Scientist: The target is a DUF4440 domain-containing protein from Bacillales: MSNQEDLKAIGTLFARLNDAWNKGDGEAYGNCFTEDADYVTFLGQHLKGRKQIADVHQMLFNGPLKGSVLEYSSLSDLQPRFIAPDAAIVHAIGEVRLAEQAYDPNDRGSINTNVVVKQKGEWKLTAFHNCRIQPMPQGKR

The starting binder is a nanobody, numbered sequentially along its chain: EVQLVESGGGLVQAGGSLRLSCVASGITRGFIFAAWYRQPPGNERDWVATIEGSTTRYADSVKGRFTVSRDNAKNTLYLQMNSLEPEDTATYYCWDAYHLIWGQGTLVTVSS

A model of the two together, with the target as the first chain:
Amino acid sequence: MSNQEDLKAIGTLFARLNDAWNKGDGEAYGNCFTEDADYVTFLGQHLKGRKQIADVHQMLFNGPLKGSVLEYSSLSDLQPRFIAPDAAIVHAIGEVRLAEQAYDPNDRGSINTNVVVKQKGEWKLTAFHNCRIQPMPQGKR
Amino acid sequence: EVQLVESGGGLVQAGGSLRLSCVASGITRGFIFAAWYRQPPGNERDWVATIEGSTTRYADSVKGRFTVSRDNAKNTLYLQMNSLEPEDTATYYCWDAYHLIWGQGTLVTVSS
């Protein structure tokens, strides 16, 4: 097994995911996922399967996320953790910058936990769980 | 089953105002992530406004004229439309982005 080829392929997968977002292409975004993938948004919403992932993101890209930019700060150094020869856990750190807003590094930053699998020689995401990075709560009663 | 029913559409003269309502049944957490879209006659559905948590966003064509809000005690999403123009003529749809459900739409006609 060539671990270097798998690392490169996983890197390419996340680059494709990033590119699909920046092109506003819900079908391309969904095609990065397995047919039965689980996708959990930062709101705790559970999208089920490639088609729903694609369709929901296309609606967002045609509306509130139109012209938005996803930028993974960790893309060049994802460091997947292989849990099996054909499965890995990947943490990706990034942010979505909305088209009409000034840059704010404390807004819309996220870390997501991903499970990626190799099926028929191709790596795809099969689980995605997003957590928005927030400041530490202060002074709770 | 979650269902959305829009109301408040009708015929109005340019410069007038309307308030659209979208009443949800079967939701357990209120409107968490919701939007208004509109479909002008013979055209595709266009985004109008979004409410996500406490944040609202608007399409450029409606900024300053339209306001989205909600009353989760009544399970209702609102769109206040002021300074209406003939170009605002469309069927307006409520979308619950969290539950992935659309309403049936309510027609707004703005006459000059």
């Amino acid at each position: 097994m060539s671990n270097q080829e798998d690392l490169k392929a996983i890197g390419t997968l996340f680059a494709r995911l990033n590119d699909a977002w920046n092109k506003g292409d819900g079908e391309a975004y969904g095609n990065c996922f397995t047919e039965d993938a689980d996708y959990v948004t930062f709101l705790g919403q559970h999208l089920k399967g490639r088609k729903q992932i694609a369709d929901v993101h296309q609606m967002l890209f045609n509306g509130p996320l139109k012209g938005s930019v996803l930028e993974y700060s960790s893309l060049s150094d994802l460091q997947p953790r292989f849990i099996a020869p054909d499965a890995a856990i990947v943490h990706a750190i990034g942010e979505v910058r909305l088209a009409e807003q000034a840059y704010d590094p404390n807004d819309r930053g996220s870390i997501n936990t991903n499970v990626v699998v190799k099926q028929k020689g191709e790596w795809k995401l099969t689980a995605f769980h997003n957590c928005r990075i927030q400041p530490m709560p202060q002074g709770k009663r | 089953e979650v269902q959305l029913v829009e109301s408040g559409g009708g015929l109005v003269q340019a410069g007038g105002s309307l308030r659209l309502s979208c009443v949800a049944s079967g939701i357990t957490r209120g409107f968490i992530f919701a939007a208004w879209y509109r479909q002008p006659p013979g055209n595709e559905r266009d985004w109008v406004a979004t409410i996500e948590g406490s944040t609202t966003r608007y399409a450029d064509s409606v900024k300053g004229r339209f306001t989205v809000s909600r009353d989760n005690a009544k399970n209702t999403l609102y769109l206040q439309m002021n300074s209406l123009e003939p170009e605002d003529t469309a069927t307006y749809y409520c979308w619950d982005a969290y539950h992935l459900i659309w309403g049936q739409g309510t027609l707004v006609t703005v006459s000059s």

Colleague: Every structure here, and every gain, loss or tie, is computed rather than measured.

Scientist: If we put isoleucine in place of Glu52, in the binder's CDR2 loop, does it hold the target any differently?

Colleague: Not really; predicted binding is about the same. Glu52 rests against target Phe42 and forms a salt bridge with target Arg132. Isoleucine instead touches target Leu43, which binder Ile32 stops touching. The gains and losses may cancel, and the starting design stays.

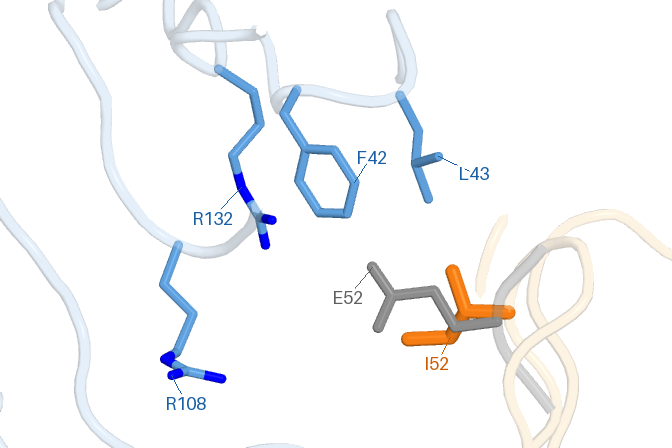
Isoleucine in place of Glu52, with the old side chain gray, the new one orange, and target Phe42, Leu43, Arg108 and Arg132 blue. Only one of the repeated predictions is pictured each time, with dashes for its possible hydrogen bonds; the description keeps to bonds found in a majority of the models.

Scientist: True or false: proline in place of Ala97, in CDR3, makes a weaker binder.

Colleague: True, it is predicted to be weaker. The backbone of Ala97 hydrogen-bonds to target Gln45. Proline lacks an amide hydrogen and restricts the backbone, which could disrupt that bond, but this mutant has no reliable bound structure to check.

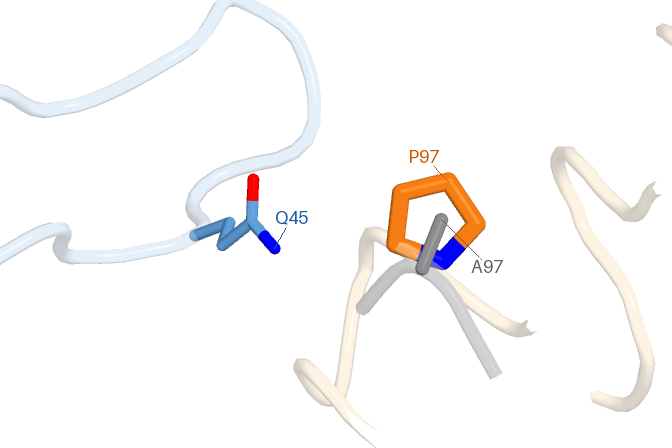
Proline in place of Ala97, with target Gln45.

Scientist: Would you expect threonine in place of Tyr98, next along CDR3, to loosen the hold?

Colleague: Yes, the modelled hold loosens. Tyr98 lies against target Leu43 and Gln45, and its backbone hydrogen-bonds to the latter. A short, branched threonine may cover that surface poorly, though the mutant's placement is too uncertain to tell.

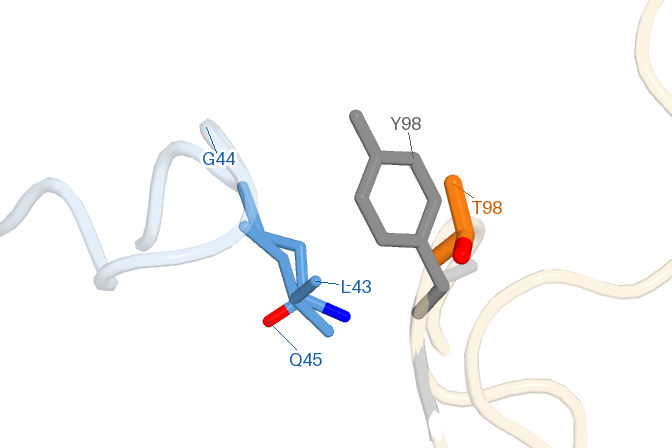
Threonine in place of Tyr98, with target Leu43, Gly44 and Gln45.

Scientist: Is binding enhanced by isoleucine in place of Thr55, in CDR2?

Colleague: No, predicted binding is essentially unaltered. Neither residue keeps a consistent contact with the target, so the added hydrophobic surface apparently finds no partner. Binder Ile32 also loses touch with target Leu43. Thr55 stays.

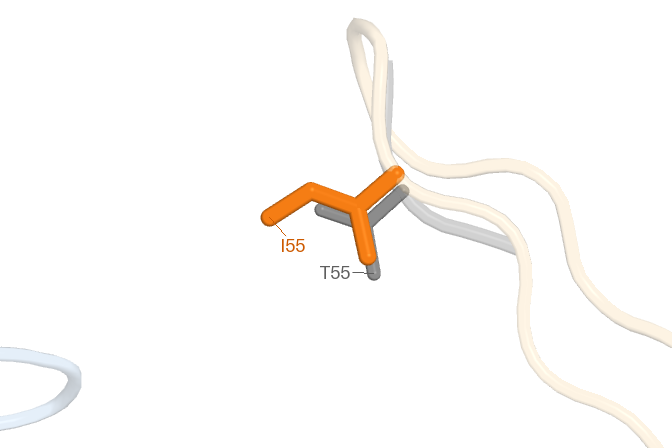
Isoleucine in place of Thr55, with no target residue near enough to draw.

Scientist: With methionine in place of Ala97 and glutamine in place of Leu100, both in CDR3, does the hold change?

Colleague: Yes, the binder is predicted to lose some hold. Met97 keeps the backbone bond to target Gln45 and reaches target Leu43 and Leu60, while binder Phe33 gains target Phe42 and Pro64. Gln100 still touches target Val56 but trades target Gln52 for Gln45. A polar amide may suit that valine less than leucine does, but neither replacement can be blamed separately.

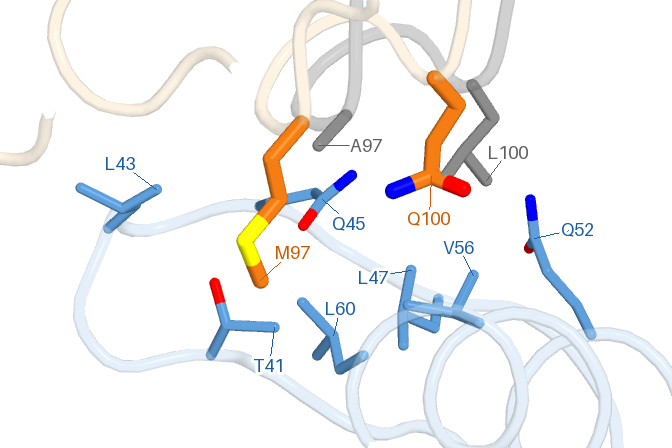
Methionine in place of Ala97 and glutamine in place of Leu100, with target Thr41, Leu43, Gln45, Leu47, Gln52, Val56 and Leu60.

Scientist: True or false: asparagine in place of Tyr98 weakens the binder.

Colleague: True, computed binding weakens. Asparagine keeps the backbone bond but loses tyrosine's packing against target Leu43 and Gln45, although binder Leu100 now touches that glutamine. This suggests that the backbone bond alone is not enough here.

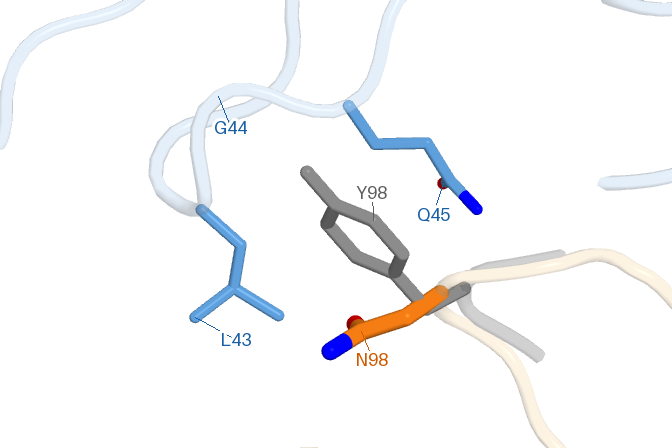
Asparagine in place of Tyr98, with target Leu43, Gly44 and Gln45.

Scientist: Would you expect histidine in place of Tyr98 to loosen the binder's hold?

Colleague: Yes, it is predicted to loosen. Histidine preserves both the backbone bond and the packing against target Leu43 and Gln45, and binder Phe33 gains target Pro64, so the contacts don't explain the loss. Perhaps the site prefers something larger or less polar. The starting design remains the best design so far.

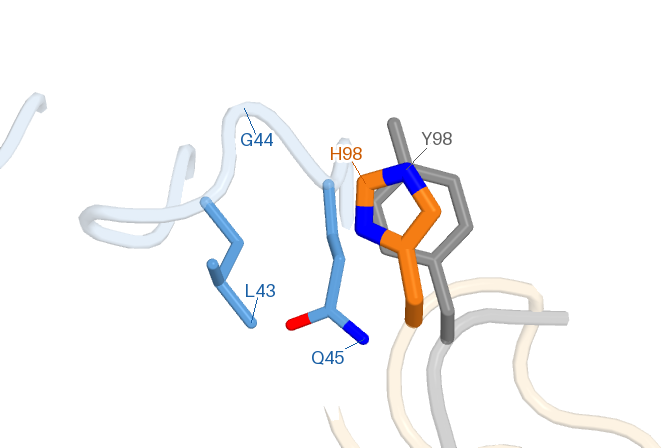
Histidine in place of Tyr98, with target Leu43, Gly44 and Gln45.

Scientist: Is binding enhanced by tryptophan in place of Ala97 together with methionine in place of Tyr98?

Colleague: Yes, predicted binding is enhanced, and both replacements are carried forward. Trp97 keeps the backbone bond to target Gln45 and spreads over target Val56, Met59, Leu60 and Pro64, a hydrophobic patch that alanine doesn't reach. Met98 packs against target Leu43 and Gln45, here without tyrosine's backbone bond. Binder Tyr37 loses its hydrogen bond to the backbone of target Met59, and binder Trp95 loses target Leu60. Covering the patch plausibly outweighs those losses, but the gain belongs to the pair.

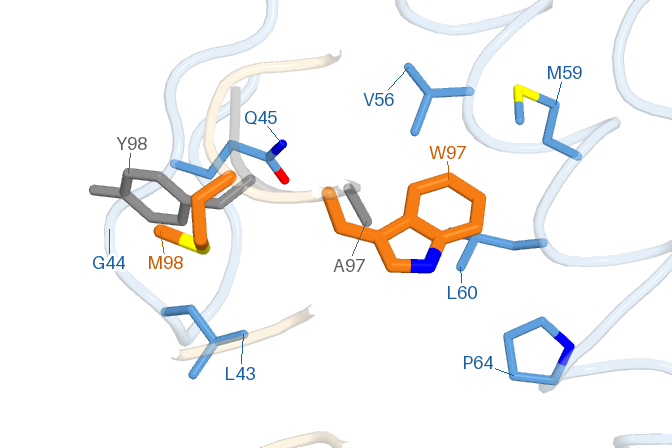
Tryptophan in place of Ala97 and methionine in place of Tyr98, with target Leu43, Gly44, Gln45, Val56, Met59, Leu60 and Pro64.

Scientist: If we put isoleucine in place of Phe33, in CDR1, and isoleucine in place of Leu100, does that design hold on any differently?

Colleague: Yes, its modelled hold is far weaker. Ile33 keeps target Leu43 but loses Leu60, and Ile100 keeps target Val56 but loses Gln52. Binder Thr50, Glu52 and Trp97 also part from target Pro64, Phe42 and Val56, respectively, while binder Tyr37 gains target Gly63 and Pro64. Losing an aromatic ring and adding branching near the backbone may together shift how the binder sits. Neither replacement is kept.

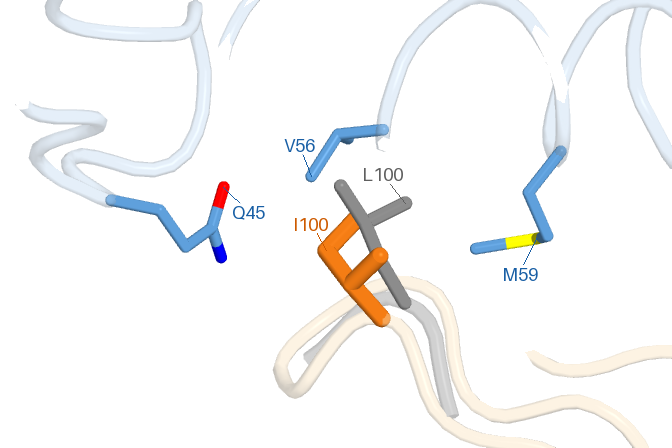
Isoleucine in place of Leu100, with the old binder overlaid on the new pose, beside target Gln45, Val56 and Met59.

Scientist: True or false: valine in place of Glu52 makes the binder weaker.

Colleague: False, it is predicted to be stronger, and this mutant becomes the best design so far. Glu52 at this stage touches target Phe42 and forms salt bridges with target Arg108 and Arg132; valine exchanges these for contact with target Leu43. The bridges may barely repay the cost of stripping water from the charges. Still, isoleucine makes a similar exchange in the starting design without benefit, so size or the surrounding design may matter.

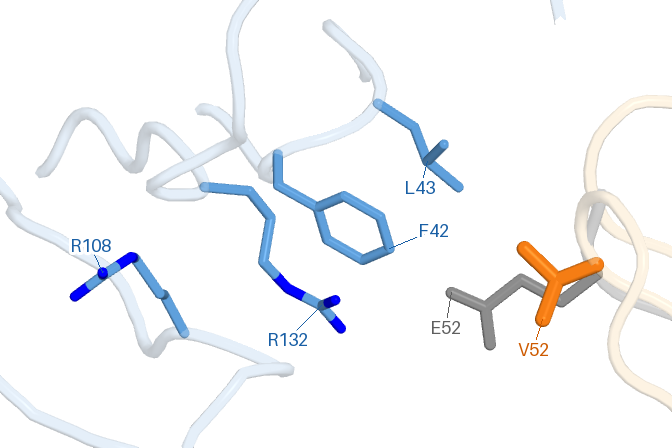
Valine in place of Glu52, with target Phe42, Leu43, Arg108 and Arg132.

Scientist: Would you expect tyrosine in place of Trp97 to loosen the hold?

Colleague: Yes, the computed hold loosens, so Trp97 stays. Tyrosine retains the backbone bond to target Gln45 and touches target Leu60, but misses Val56, Met59 and Pro64. This single replacement suggests that tryptophan's broad double ring matters for spanning the patch.

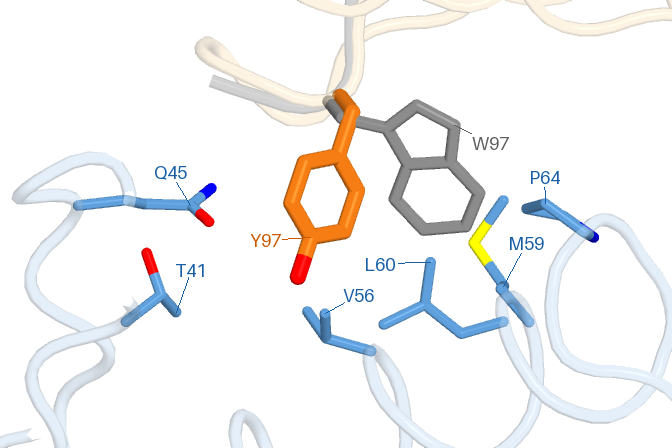
Tyrosine in place of Trp97, with target Thr41, Gln45, Val56, Met59, Leu60 and Pro64.

Scientist: Is binding enhanced by leucine in place of Arg57, in CDR2?

Colleague: Yes, it is predicted to improve, and Leu57 joins the best design so far. Arginine hydrogen-bonds to the backbone of target Pro64 and leans on target Leu98. Leucine gives up the bond and packs against both. These nonpolar neighbours probably suit a compact hydrophobic side chain better than a flexible, charged one.

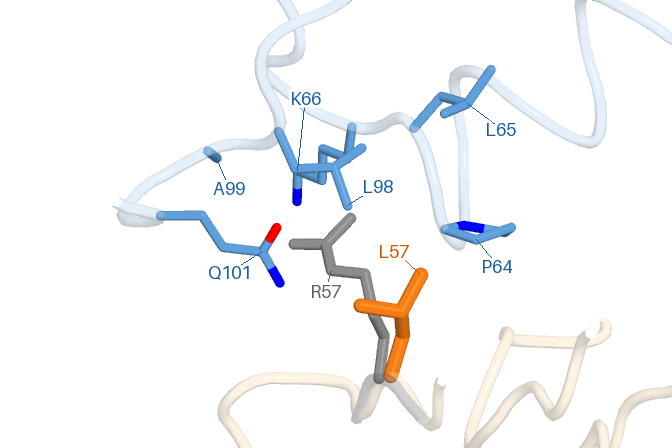
Leucine in place of Arg57, with target Pro64, Leu65, Lys66, Leu98, Ala99 and Gln101.

Scientist: With leucine in place of Phe31, in CDR1, and glutamate in place of Val52, does the binder hold on any differently?

Colleague: Not really; the predicted hold is much as before, and neither is kept. Neither side chain at binder position 31 consistently meets the target. Val52 now only grazes target Phe42 and Leu43, whereas glutamate packs against Phe42 and restores both salt bridges. Meanwhile, binder Trp97 loses target Val56, which might offset any gain.

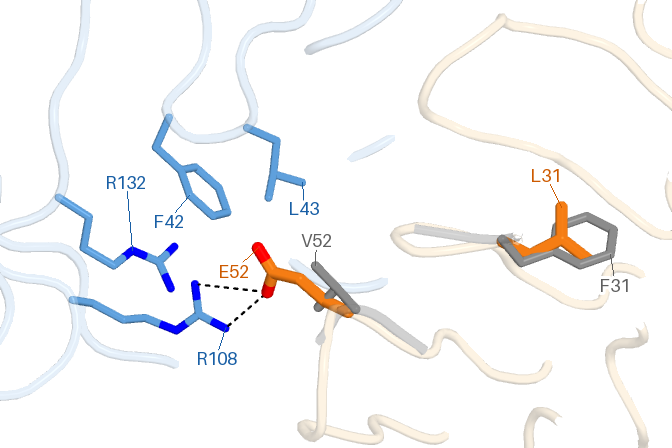
Leucine in place of Phe31 and glutamate in place of Val52, with target Phe42, Leu43, Arg108 and Arg132.

Scientist: True or false: glutamate in place of Val52 with alanine in place of Thr56, both in CDR2, weakens binding.

Colleague: False; modelled binding barely shifts, and the best design so far stands. Binder position 56 has no lasting target contact either way. Glutamate again exchanges valine's light touch for packing against target Phe42 and the two arginine bridges, but binder Lys63 loses a salt bridge with target Glu100.

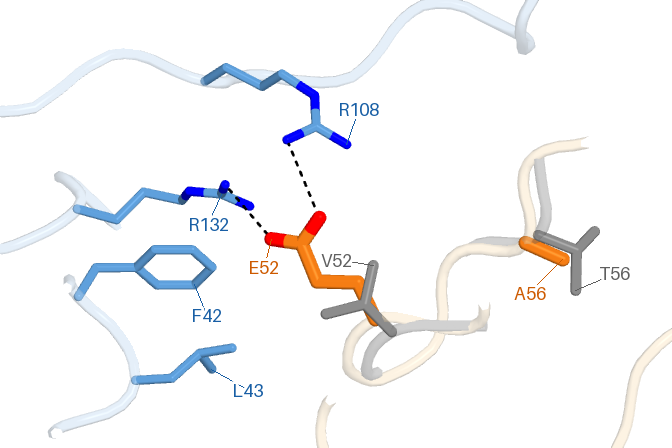
Glutamate in place of Val52 and alanine in place of Thr56, with target Phe42, Leu43, Arg108 and Arg132.

Scientist: Would you expect glutamate in place of Val52 with isoleucine in place of Thr55 to loosen the hold?

Colleague: No, the predicted hold is about unchanged, and neither is adopted. Glutamate regains the same partners, while Ile55 just brushes target Asp107 and Arg108, where threonine has no consistent contact. Glutamate roughly ties with valine in all three paired mutants, so valine's advantage may depend on context.

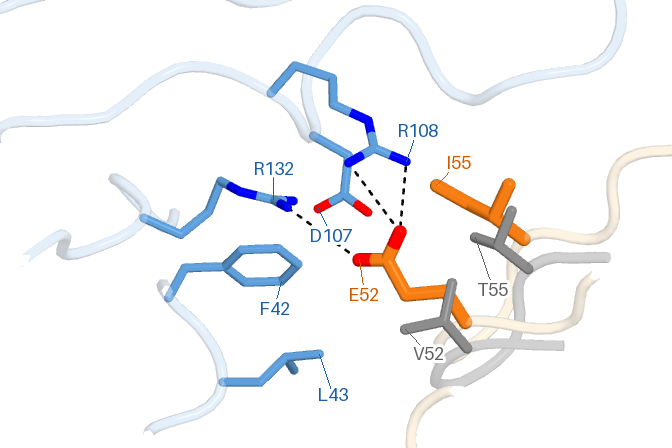
Glutamate in place of Val52 and isoleucine in place of Thr55, with target Phe42, Leu43, Asp107, Arg108 and Arg132.

Scientist: Which design is best overall?

Colleague: The one with valine in place of Glu52, leucine in place of Arg57, tryptophan in place of Ala97 and methionine in place of Tyr98. It is predicted to bind far better than the start, with a confidently modelled interface in which Met98 also makes the backbone bond to target Gln45. Its sequence is: EVQLVESGGGLVQAGGSLRLSCVASGITRGFIFAAWYRQPPGNERDWVATIVGSTTLYADSVKGRFTVSRDNAKNTLYLQMNSLEPEDTATYYCWDWMHLIWGQGTLVTVSS

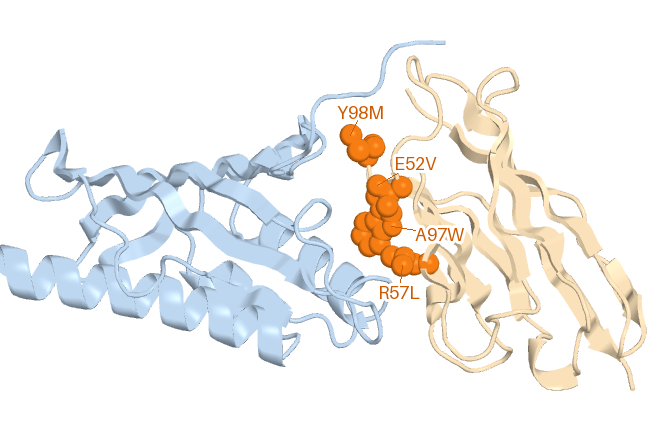
The whole final complex, with the target pale blue, the binder pale orange and the side chains that differ from the start as orange spheres.

Scientist: So what does this target want from a binder?

Colleague: The predictions favor covering its hydrophobic surface at Leu43, Val56, Met59, Leu60 and Pro64, while the CDR3 backbone hydrogen-bonds to target Gln45. On the binder, that means a broad tryptophan at 97, a sizeable, mostly nonpolar residue such as methionine or tyrosine at 98, and leucine at 57 against target Pro64 and Leu98. Around them, binder Tyr37, Trp95 and Trp102 meet target Met59, and binder Trp47 and Thr50 meet target Pro64, though no replacement tests their importance. Valine serves at binder position 52, where salt bridges bring no clear advantage.

They also favor keeping binder Phe33 and Leu100, although these change only in paired mutants. They disfavor proline or tyrosine at binder position 97 and smaller polar residues at 98, and show no benefit from the replacements at 31, 55 and 56, which scarcely reach the target.